Client: The target is a bacterial pyridoxamine 5'-phosphate oxidase N-terminal domain-containing protein: MKENVDVALADGYSCLLGSVSSSGEPQISPKGSVMVYDNETLAYWERAKRSALQNVGENPNVVIYYNHQANRLRWRFHGKATVYEDGPVRQEVMDRCVQAELDRDPELLGVAVLVKVDKITELSGNVLQLRE

The starting binder is this nanobody: QVQLQESGGGLVQAGGSLRLSCAASGNTSGLDFYGWYRQAPGKEREFVAGINVGRTNYADSVKGRFTISRDNAKNTVYLQMNSLKPEDTAVYYCAARRGSSEEKYWGQGTQVTVSS

A model of the two together, with the target as the first chain:
């Protein structure tokens, strides 16, 4: 990740997730705690377990839209989602998730979703980063 | 198989305290969530407190009065119940879960009775 992306998402941030069903139907879902997981990966806690989770299970292609109006930073993170329903990766995402999101999931039934980022673009379409 | 055994229930005066224990045995590998639930007569079973490693959550009705904790070495989870009220009277059940599975292992329950 670029260094400014790492700072912007270090402690999680509310973003929009774009996902697509196996039949091609798009969905936009708010995700309250998108974070940088590693140099090539974003993560979020999926507590709602609705159409967005079903979509990523059927089609891993997603986009995460980051919009910080005060800084005028508007990025799209294109990548592939992987769902972790148990194990140490899920635990790590839970441990790093903001408490406000976990308060909305009192039985801690959520899953971790990791997005391996293939491309980062600005809202204009300018490519900031491309995985080869 | 997982077995959960609750202990520590009993009769206590309002304002008093009790500490419940839940010992887990059997194939406990992968169990990461432990929770306490309660069921009063004529009511549905309700969530009281949960712990997943170092993360804890509480029902609003018990926040500030109850504390859940875990001793990993003993495979035991505790519920410290302070400032007990008659409305806390219920059978308390321990539950355990692997990951995000909605299927839980359940204990047989322990009665807590709070007299006014």

Consultant: Every structure and effect on binding here is a computed estimate, presumably reasonable but not measured.

Client: Numbering straight along each chain, the first mutation is R to Q at position 97, in the binder's CDR3. R97 hydrogen bonds to the backbone of target E107 and L108 and rests on L109, but sits near the target's similarly charged R90. How does this change affinity?

Consultant: It probably lowers it sharply. No reliable bound arrangement emerges, so the starting design remains our template. Arginine's reach to that loop backbone apparently outweighs any repulsion from target R90.

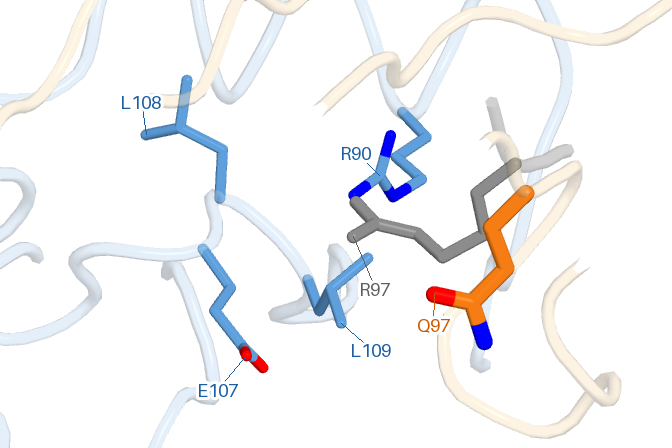
R to Q at position 97, with the old side chain gray, the new one orange, and target R90, E107, L108 and L109 blue. The close-ups each come from a single predicted structure, whose polar contacts are dashed; only those that persist from model to model count as bonds in the text.

Client: Binder G99, also in CDR3, only grazes target E85, D86 and R90. Your verdict on G to N at position 99: tighter, looser or the same?

Consultant: Much looser in the prediction, with no convincing placement on the target. The loop may need glycine's small size or backbone freedom here.

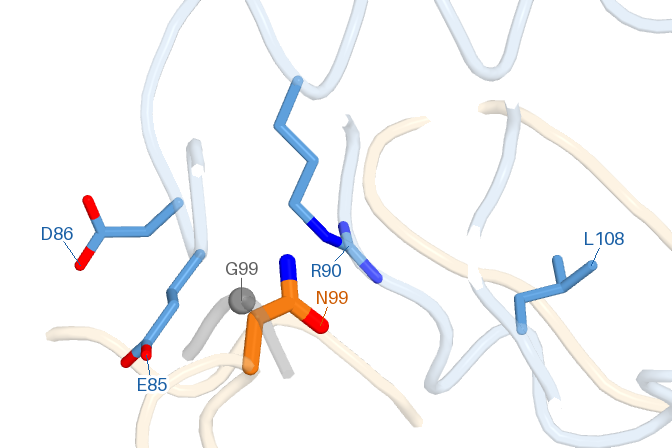
G to N at position 99, with target E85, D86, R90 and L108.

Client: In CDR2, binder V53 lies against target Q91. Does V to G at position 53 weaken or strengthen the association?

Consultant: It is predicted to strengthen it, and this variant becomes the template. G53 hardly brushes Q91, so the contacts don't explain the gain. Perhaps losing the branched side chain lets CDR2 settle more comfortably beside the target helix.

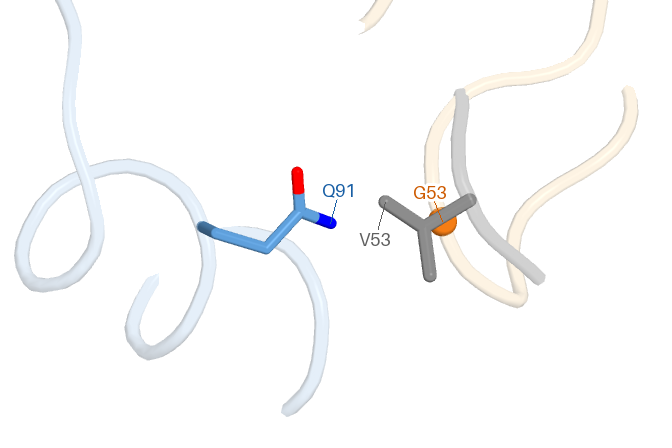
V to G at position 53, with target Q91.

Client: Binder R55, in CDR2, hydrogen bonds to target Q99 and the backbone of M94, D95 and C97, and leans on L102. Frankly, is R to K at position 55 bad news for binding?

Consultant: No, the prediction is about neutral, and the template keeps R55. Lysine lies along target M94, D95 and L102 and bonds to the D95 backbone. Another long, positive side chain seems able to make up in packing what it loses in hydrogen bonding.

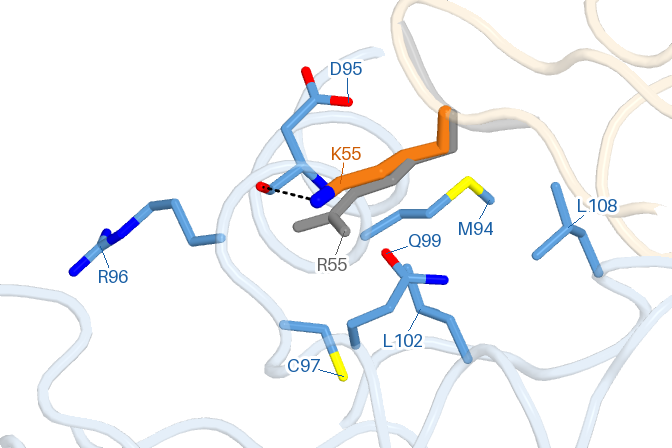
R to K at position 55, with target M94, D95, C97, Q99 and L102.

Client: Binder G53 has only that faint contact with target Q91. Would you expect G to D at position 53 to help engagement?

Consultant: No, it should hinder it, so G53 stays. Aspartate regains packing against Q91, but brings a negative charge near target D95. Repulsion is a likely cost, and since valine also trails glycine, having a side chain here may itself be awkward.

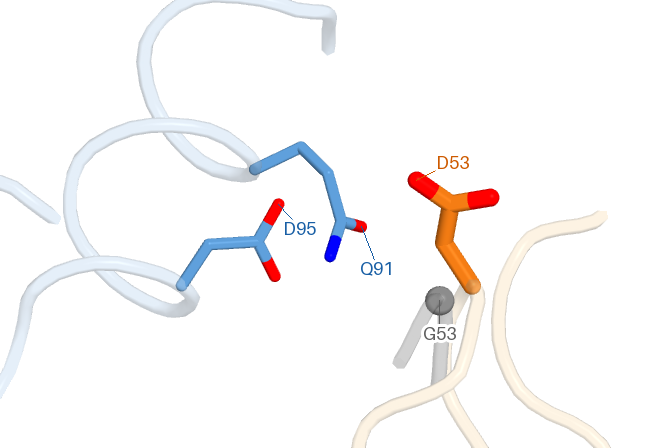
G to D at position 53, with target Q91 and D95.

Client: In CDR3, binder S100 hydrogen bonds to the backbone of target E85 through both its own backbone and its side chain. How does S to F at position 100 change affinity?

Consultant: It probably lowers it greatly, and no dependable complex is predicted. Phenylalanine lacks serine's hydroxyl, and its ring may keep the backbones from meeting.

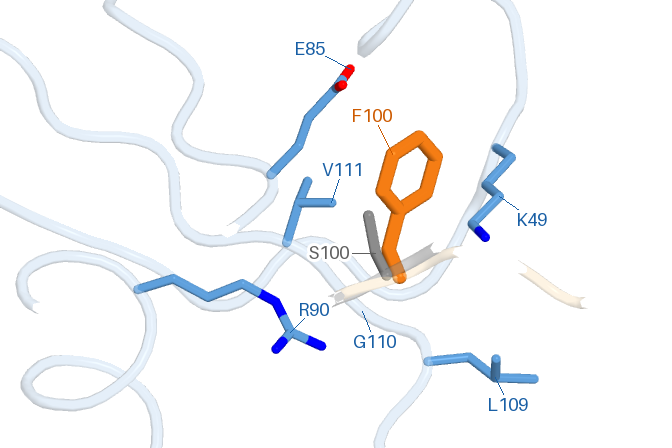
S to F at position 100, with target K49, E85, R90 and L109.

Client: One variant combines R to Y at position 55, S to L at position 100 and K to R at position 104. Binder R55 holds the target backbone around D95, S100 bonds to target E85, and K104 in CDR3 forms a salt bridge with target E107. Tighter, looser or the same?

Consultant: Far looser, by prediction, with no trustworthy arrangement to inspect. Losing the hydrogen bonds of R55 and S100 is a plausible cause, but the blame can't be assigned to any one mutation.

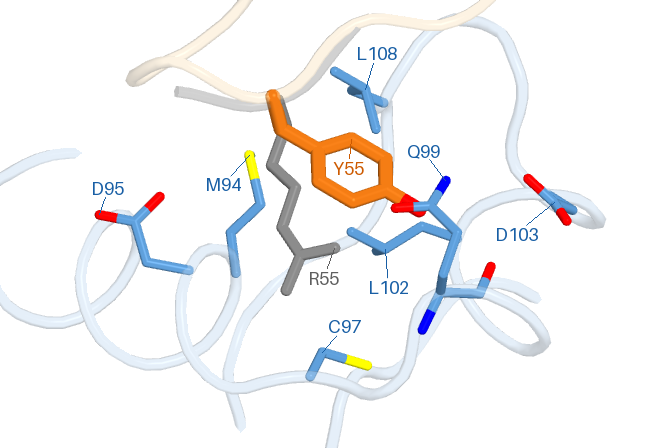
R to Y at position 55, with the variant overlaid on the template's pose beside target M94, D95, C97, Q99 and L102.

Client: Binder F33, in CDR1, sits against target E107 and L108. Does F to I at position 33 weaken or strengthen the association?

Consultant: It should weaken it severely, as the model finds no clear way to seat the binder. Being hydrophobic seems insufficient here. A flat aromatic ring probably fits this target loop in a way that shorter, branched isoleucine cannot.

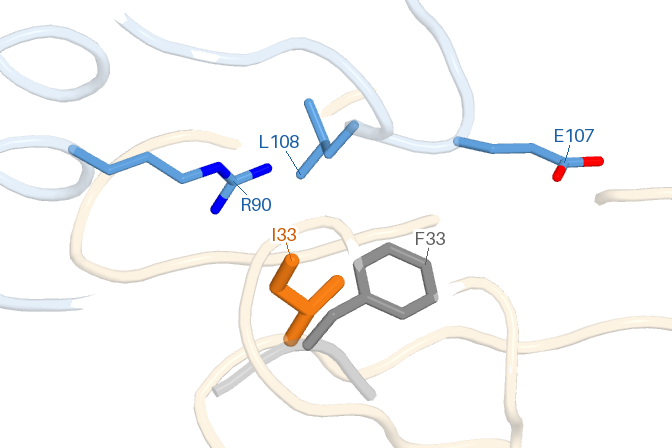
F to I at position 33, with target R90, E107 and L108.

Client: Take N to E at position 57, R to Y at position 97 and G to F at position 99. Binder N57, in CDR2, bonds to target Q99 and the backbone of L102, D105 and P106. Binder R97 bonds to the same loop, while G99 skims target E85, D86 and R90. Is this combination bad news?

Consultant: Yes, predicted binding suffers badly, and no credible complex forms. The single mutations at binder positions 97 and 99 already suggest that both are sensitive, so this says little about glutamate at 57 by itself.

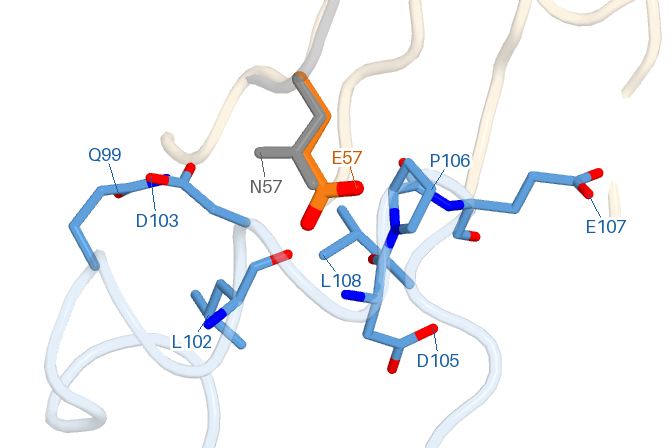
N to E at position 57, with the variant overlaid on the template's pose beside target Q99, L102, D105 and P106.

Client: Binder D32, in CDR1, makes a salt bridge with target R90. Would you expect D to K at position 32 to help?

Consultant: No, it should hinder engagement greatly, and the binder's placement becomes uncertain. The likely reason is that reversing the charge turns attraction to R90 into repulsion.

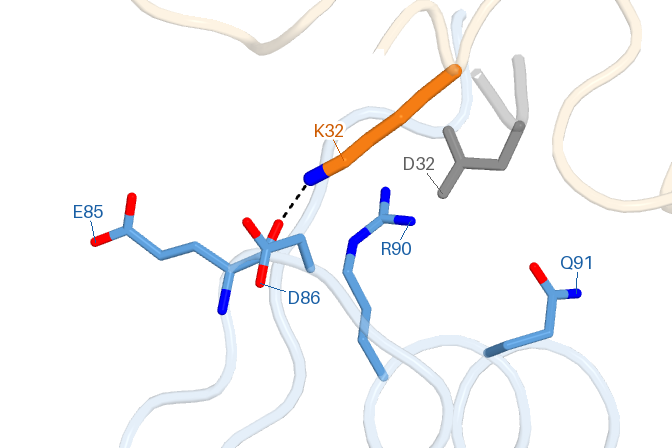
D to K at position 32, with target E85, D86, R90 and Q91.

Client: Consider R to E at position 55, N to K at position 57 and G to S at position 99. Binder R55 and N57 bond along the target backbone between M94 and P106, and G99 lies lightly against target E85, D86 and R90. How does affinity change?

Consultant: It probably falls steeply, with no settled binding mode. Glutamate could repel target D95, lysine may not reproduce asparagine's hydrogen bonds, and serine may constrain CDR3. These effects can't be separated here.

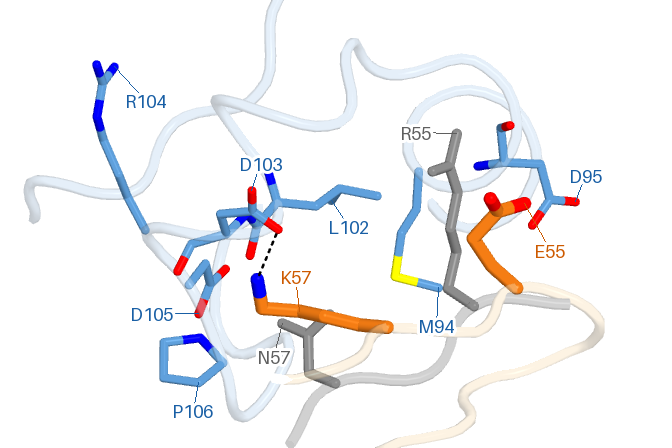
N to K at position 57 and R to E at position 55, with target M94, D95, L102, D105 and P106.

Client: What about F to M at position 33, G to T at position 53 and R to L at position 55? Binder F33 rests on target E107 and L108, G53 grazes target Q91, and R55 bonds to the backbone around target D95. Tighter, looser or the same?

Consultant: Much looser is the expectation, and the modelled complex is too uncertain to read. The variant gives up an aromatic ring, a flexible glycine and a positive hydrogen bond donor together, and any of those could matter.

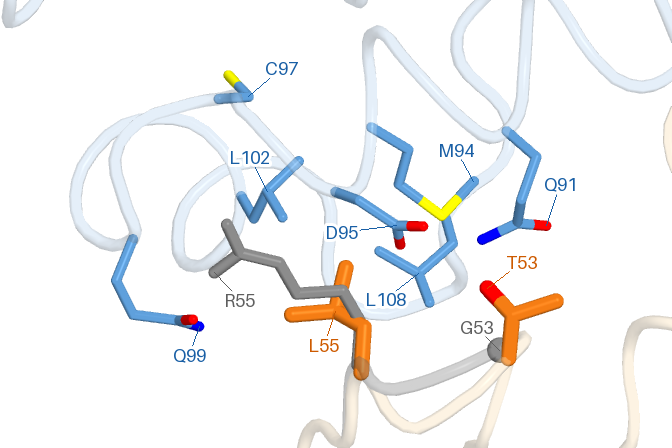
R to L at position 55 and G to T at position 53, overlaid on the template's pose with target Q91, M94, D95 and L102.

Client: In the template, binder N52 in CDR2 touches target M94. Does N to S at position 52 weaken or strengthen the association?

Consultant: It should strengthen it, so S52 joins G53 in the template. Serine keeps the M94 contact and hydrogen bonds to target Q91 through its side chain and backbone. Nearby, the backbone of binder G54 gains a bond to target D95, while R55 loses its bond to the target's M94 backbone. The smaller residue may let CDR2 fit the helix better.

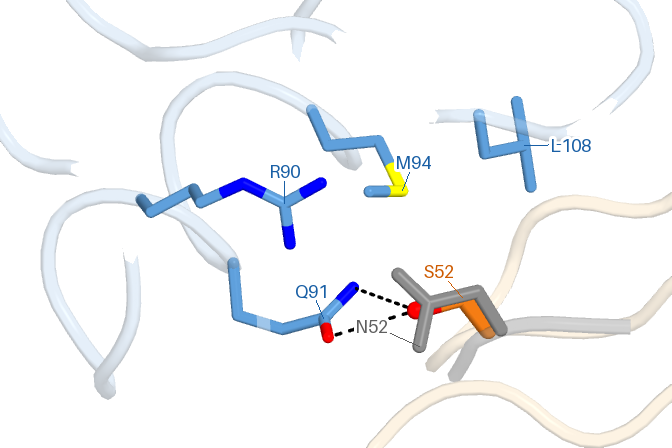
N to S at position 52, with target R90, Q91, M94 and L108.

Client: Now take F to Y at position 33, G to S at position 54 and S to R at position 101. Binder F33 lies on target E107 and L108, the G54 backbone bonds to target D95, and S101 in CDR3 scarcely reaches target L109. Is this combination bad news?

Consultant: No, good news: predicted binding rises, and all three mutations enter the template. Y33 preserves the aromatic packing, S54 adds a side-chain hydrogen bond to target D95, and R101 forms a salt bridge with target D86. Binder R55 also recovers its bond to the M94 backbone. The added polar contacts plausibly help, but no mutation can be credited alone.

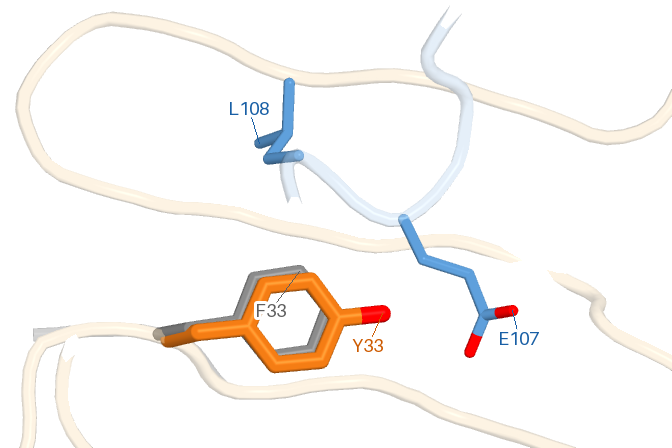
F to Y at position 33, with target E107 and L108.

Client: Binder R98, in CDR3, has no lasting contact with the target. Would you expect R to Q at position 98 to help?

Consultant: No, modelled engagement seems about unaffected, and the template keeps R98. Glutamine hydrogen bonds to target D86, but binder R101 loses its salt bridge to that same residue. The gain and loss may roughly cancel.

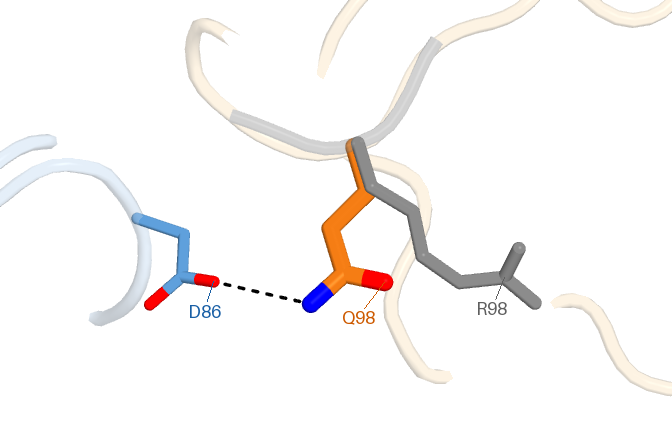
R to Q at position 98, with target D86.

Client: Binder T28, in CDR1, makes no consistent target contact either. How does T to I at position 28 change affinity?

Consultant: It probably leaves it about unchanged, so T28 stays. Isoleucine also finds no partner, which likely explains why its extra hydrophobic surface brings nothing.

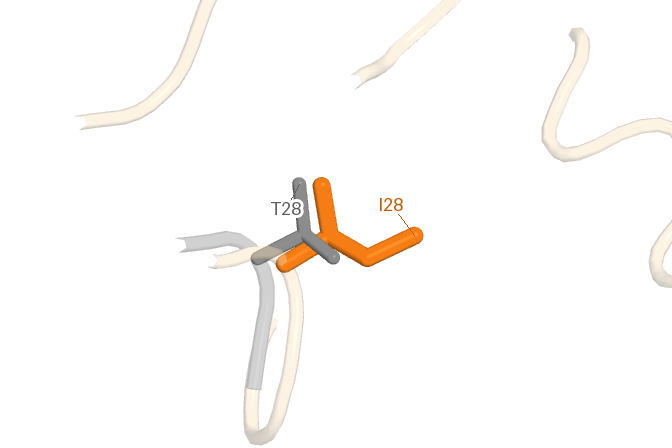
T to I at position 28, with no target residue near enough to show.

Client: Binder E103, in CDR3, has no stable hold on the target. Your verdict on E to D at position 103?

Consultant: Much the same predicted binding, and the template is unchanged. Aspartate doesn't engage the target either, and shortening an uninvolved side chain while keeping its charge presumably disturbs little.

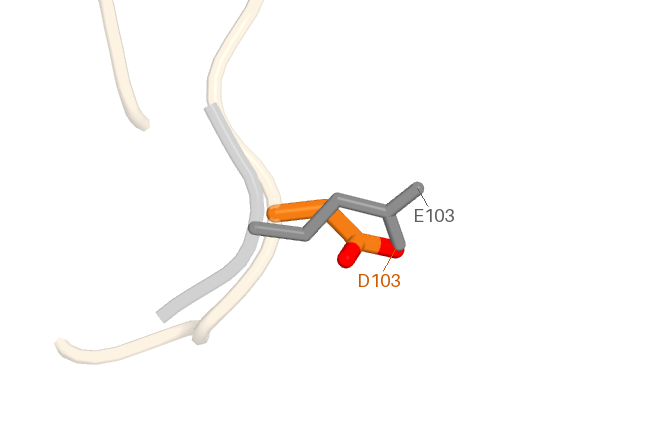
E to D at position 103, with no target residue within drawing range.

Client: Binder G30, in CDR1, lacks a regular partner on the target. Does G to S at position 30 weaken or strengthen the association?

Consultant: Neither appreciably, in the prediction, so G30 stays. Serine picks up no lasting contact, and this part of the loop appears to have room for a small side chain.

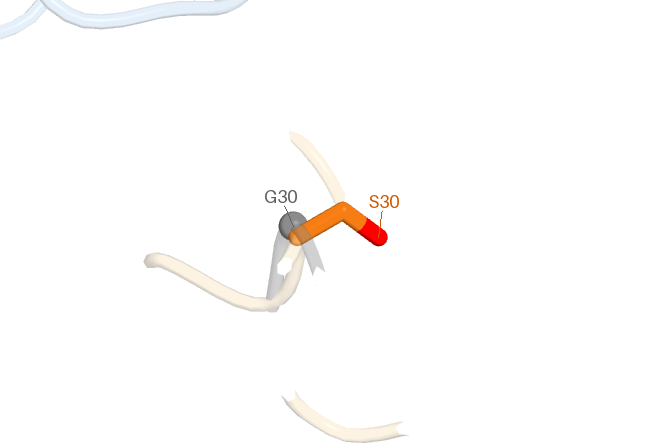
G to S at position 30, with no target residue close enough to appear.

Client: Which design comes out best overall?

Consultant: The template carrying Y33, S52, G53, S54 and R101. It is predicted to bind far better than the start, though confidence in its modelled interface is only moderate. Its sequence is: QVQLQESGGGLVQAGGSLRLSCAASGNTSGLDYYGWYRQAPGKEREFVAGISGSRTNYADSVKGRFTISRDNAKNTVYLQMNSLKPEDTAVYYCAARRGSREEKYWGQGTQVTVSS

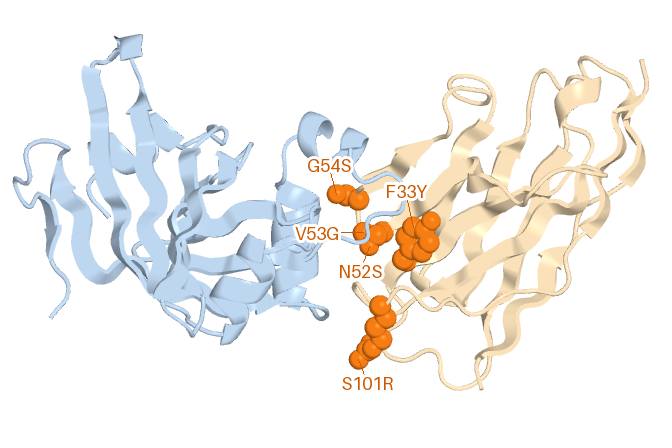
The whole final complex, with the target pale blue, the binder pale orange, and side chains that differ from the start as orange spheres.

Client: So what does this target want from a binder?

Consultant: The predictions favor side chains that hydrogen bond to its exposed backbone. In CDR3, that means arginine at 97 for target E107 and L108, and serine at 100 for target E85, with glycine at 99 between them. In CDR2, it means a long positive residue at 55, either arginine or lysine, and probably asparagine at 57, although that position is never changed alone.

They also favor aspartate at binder position 32 opposite target R90, and an aromatic ring at 33 against target E107 and L108. Beside the target helix bearing Q91 and D95, small residues do best: serine at 52 and glycine at 53. Serine at 54 and arginine at 101 look useful, but are supported only as a group with Y33. Binder K104 pairs with target E107, while framework Y37 and F47 lie against the same loop, though their individual importance is untested.

The mutations at binder positions 28, 30, 98 and 103 make little predicted difference. What the predictions argue against is reversing the charge at 32, losing the ring at 33, placing an acid at 53, giving up arginine at 97, or adding bulk at 99 or 100.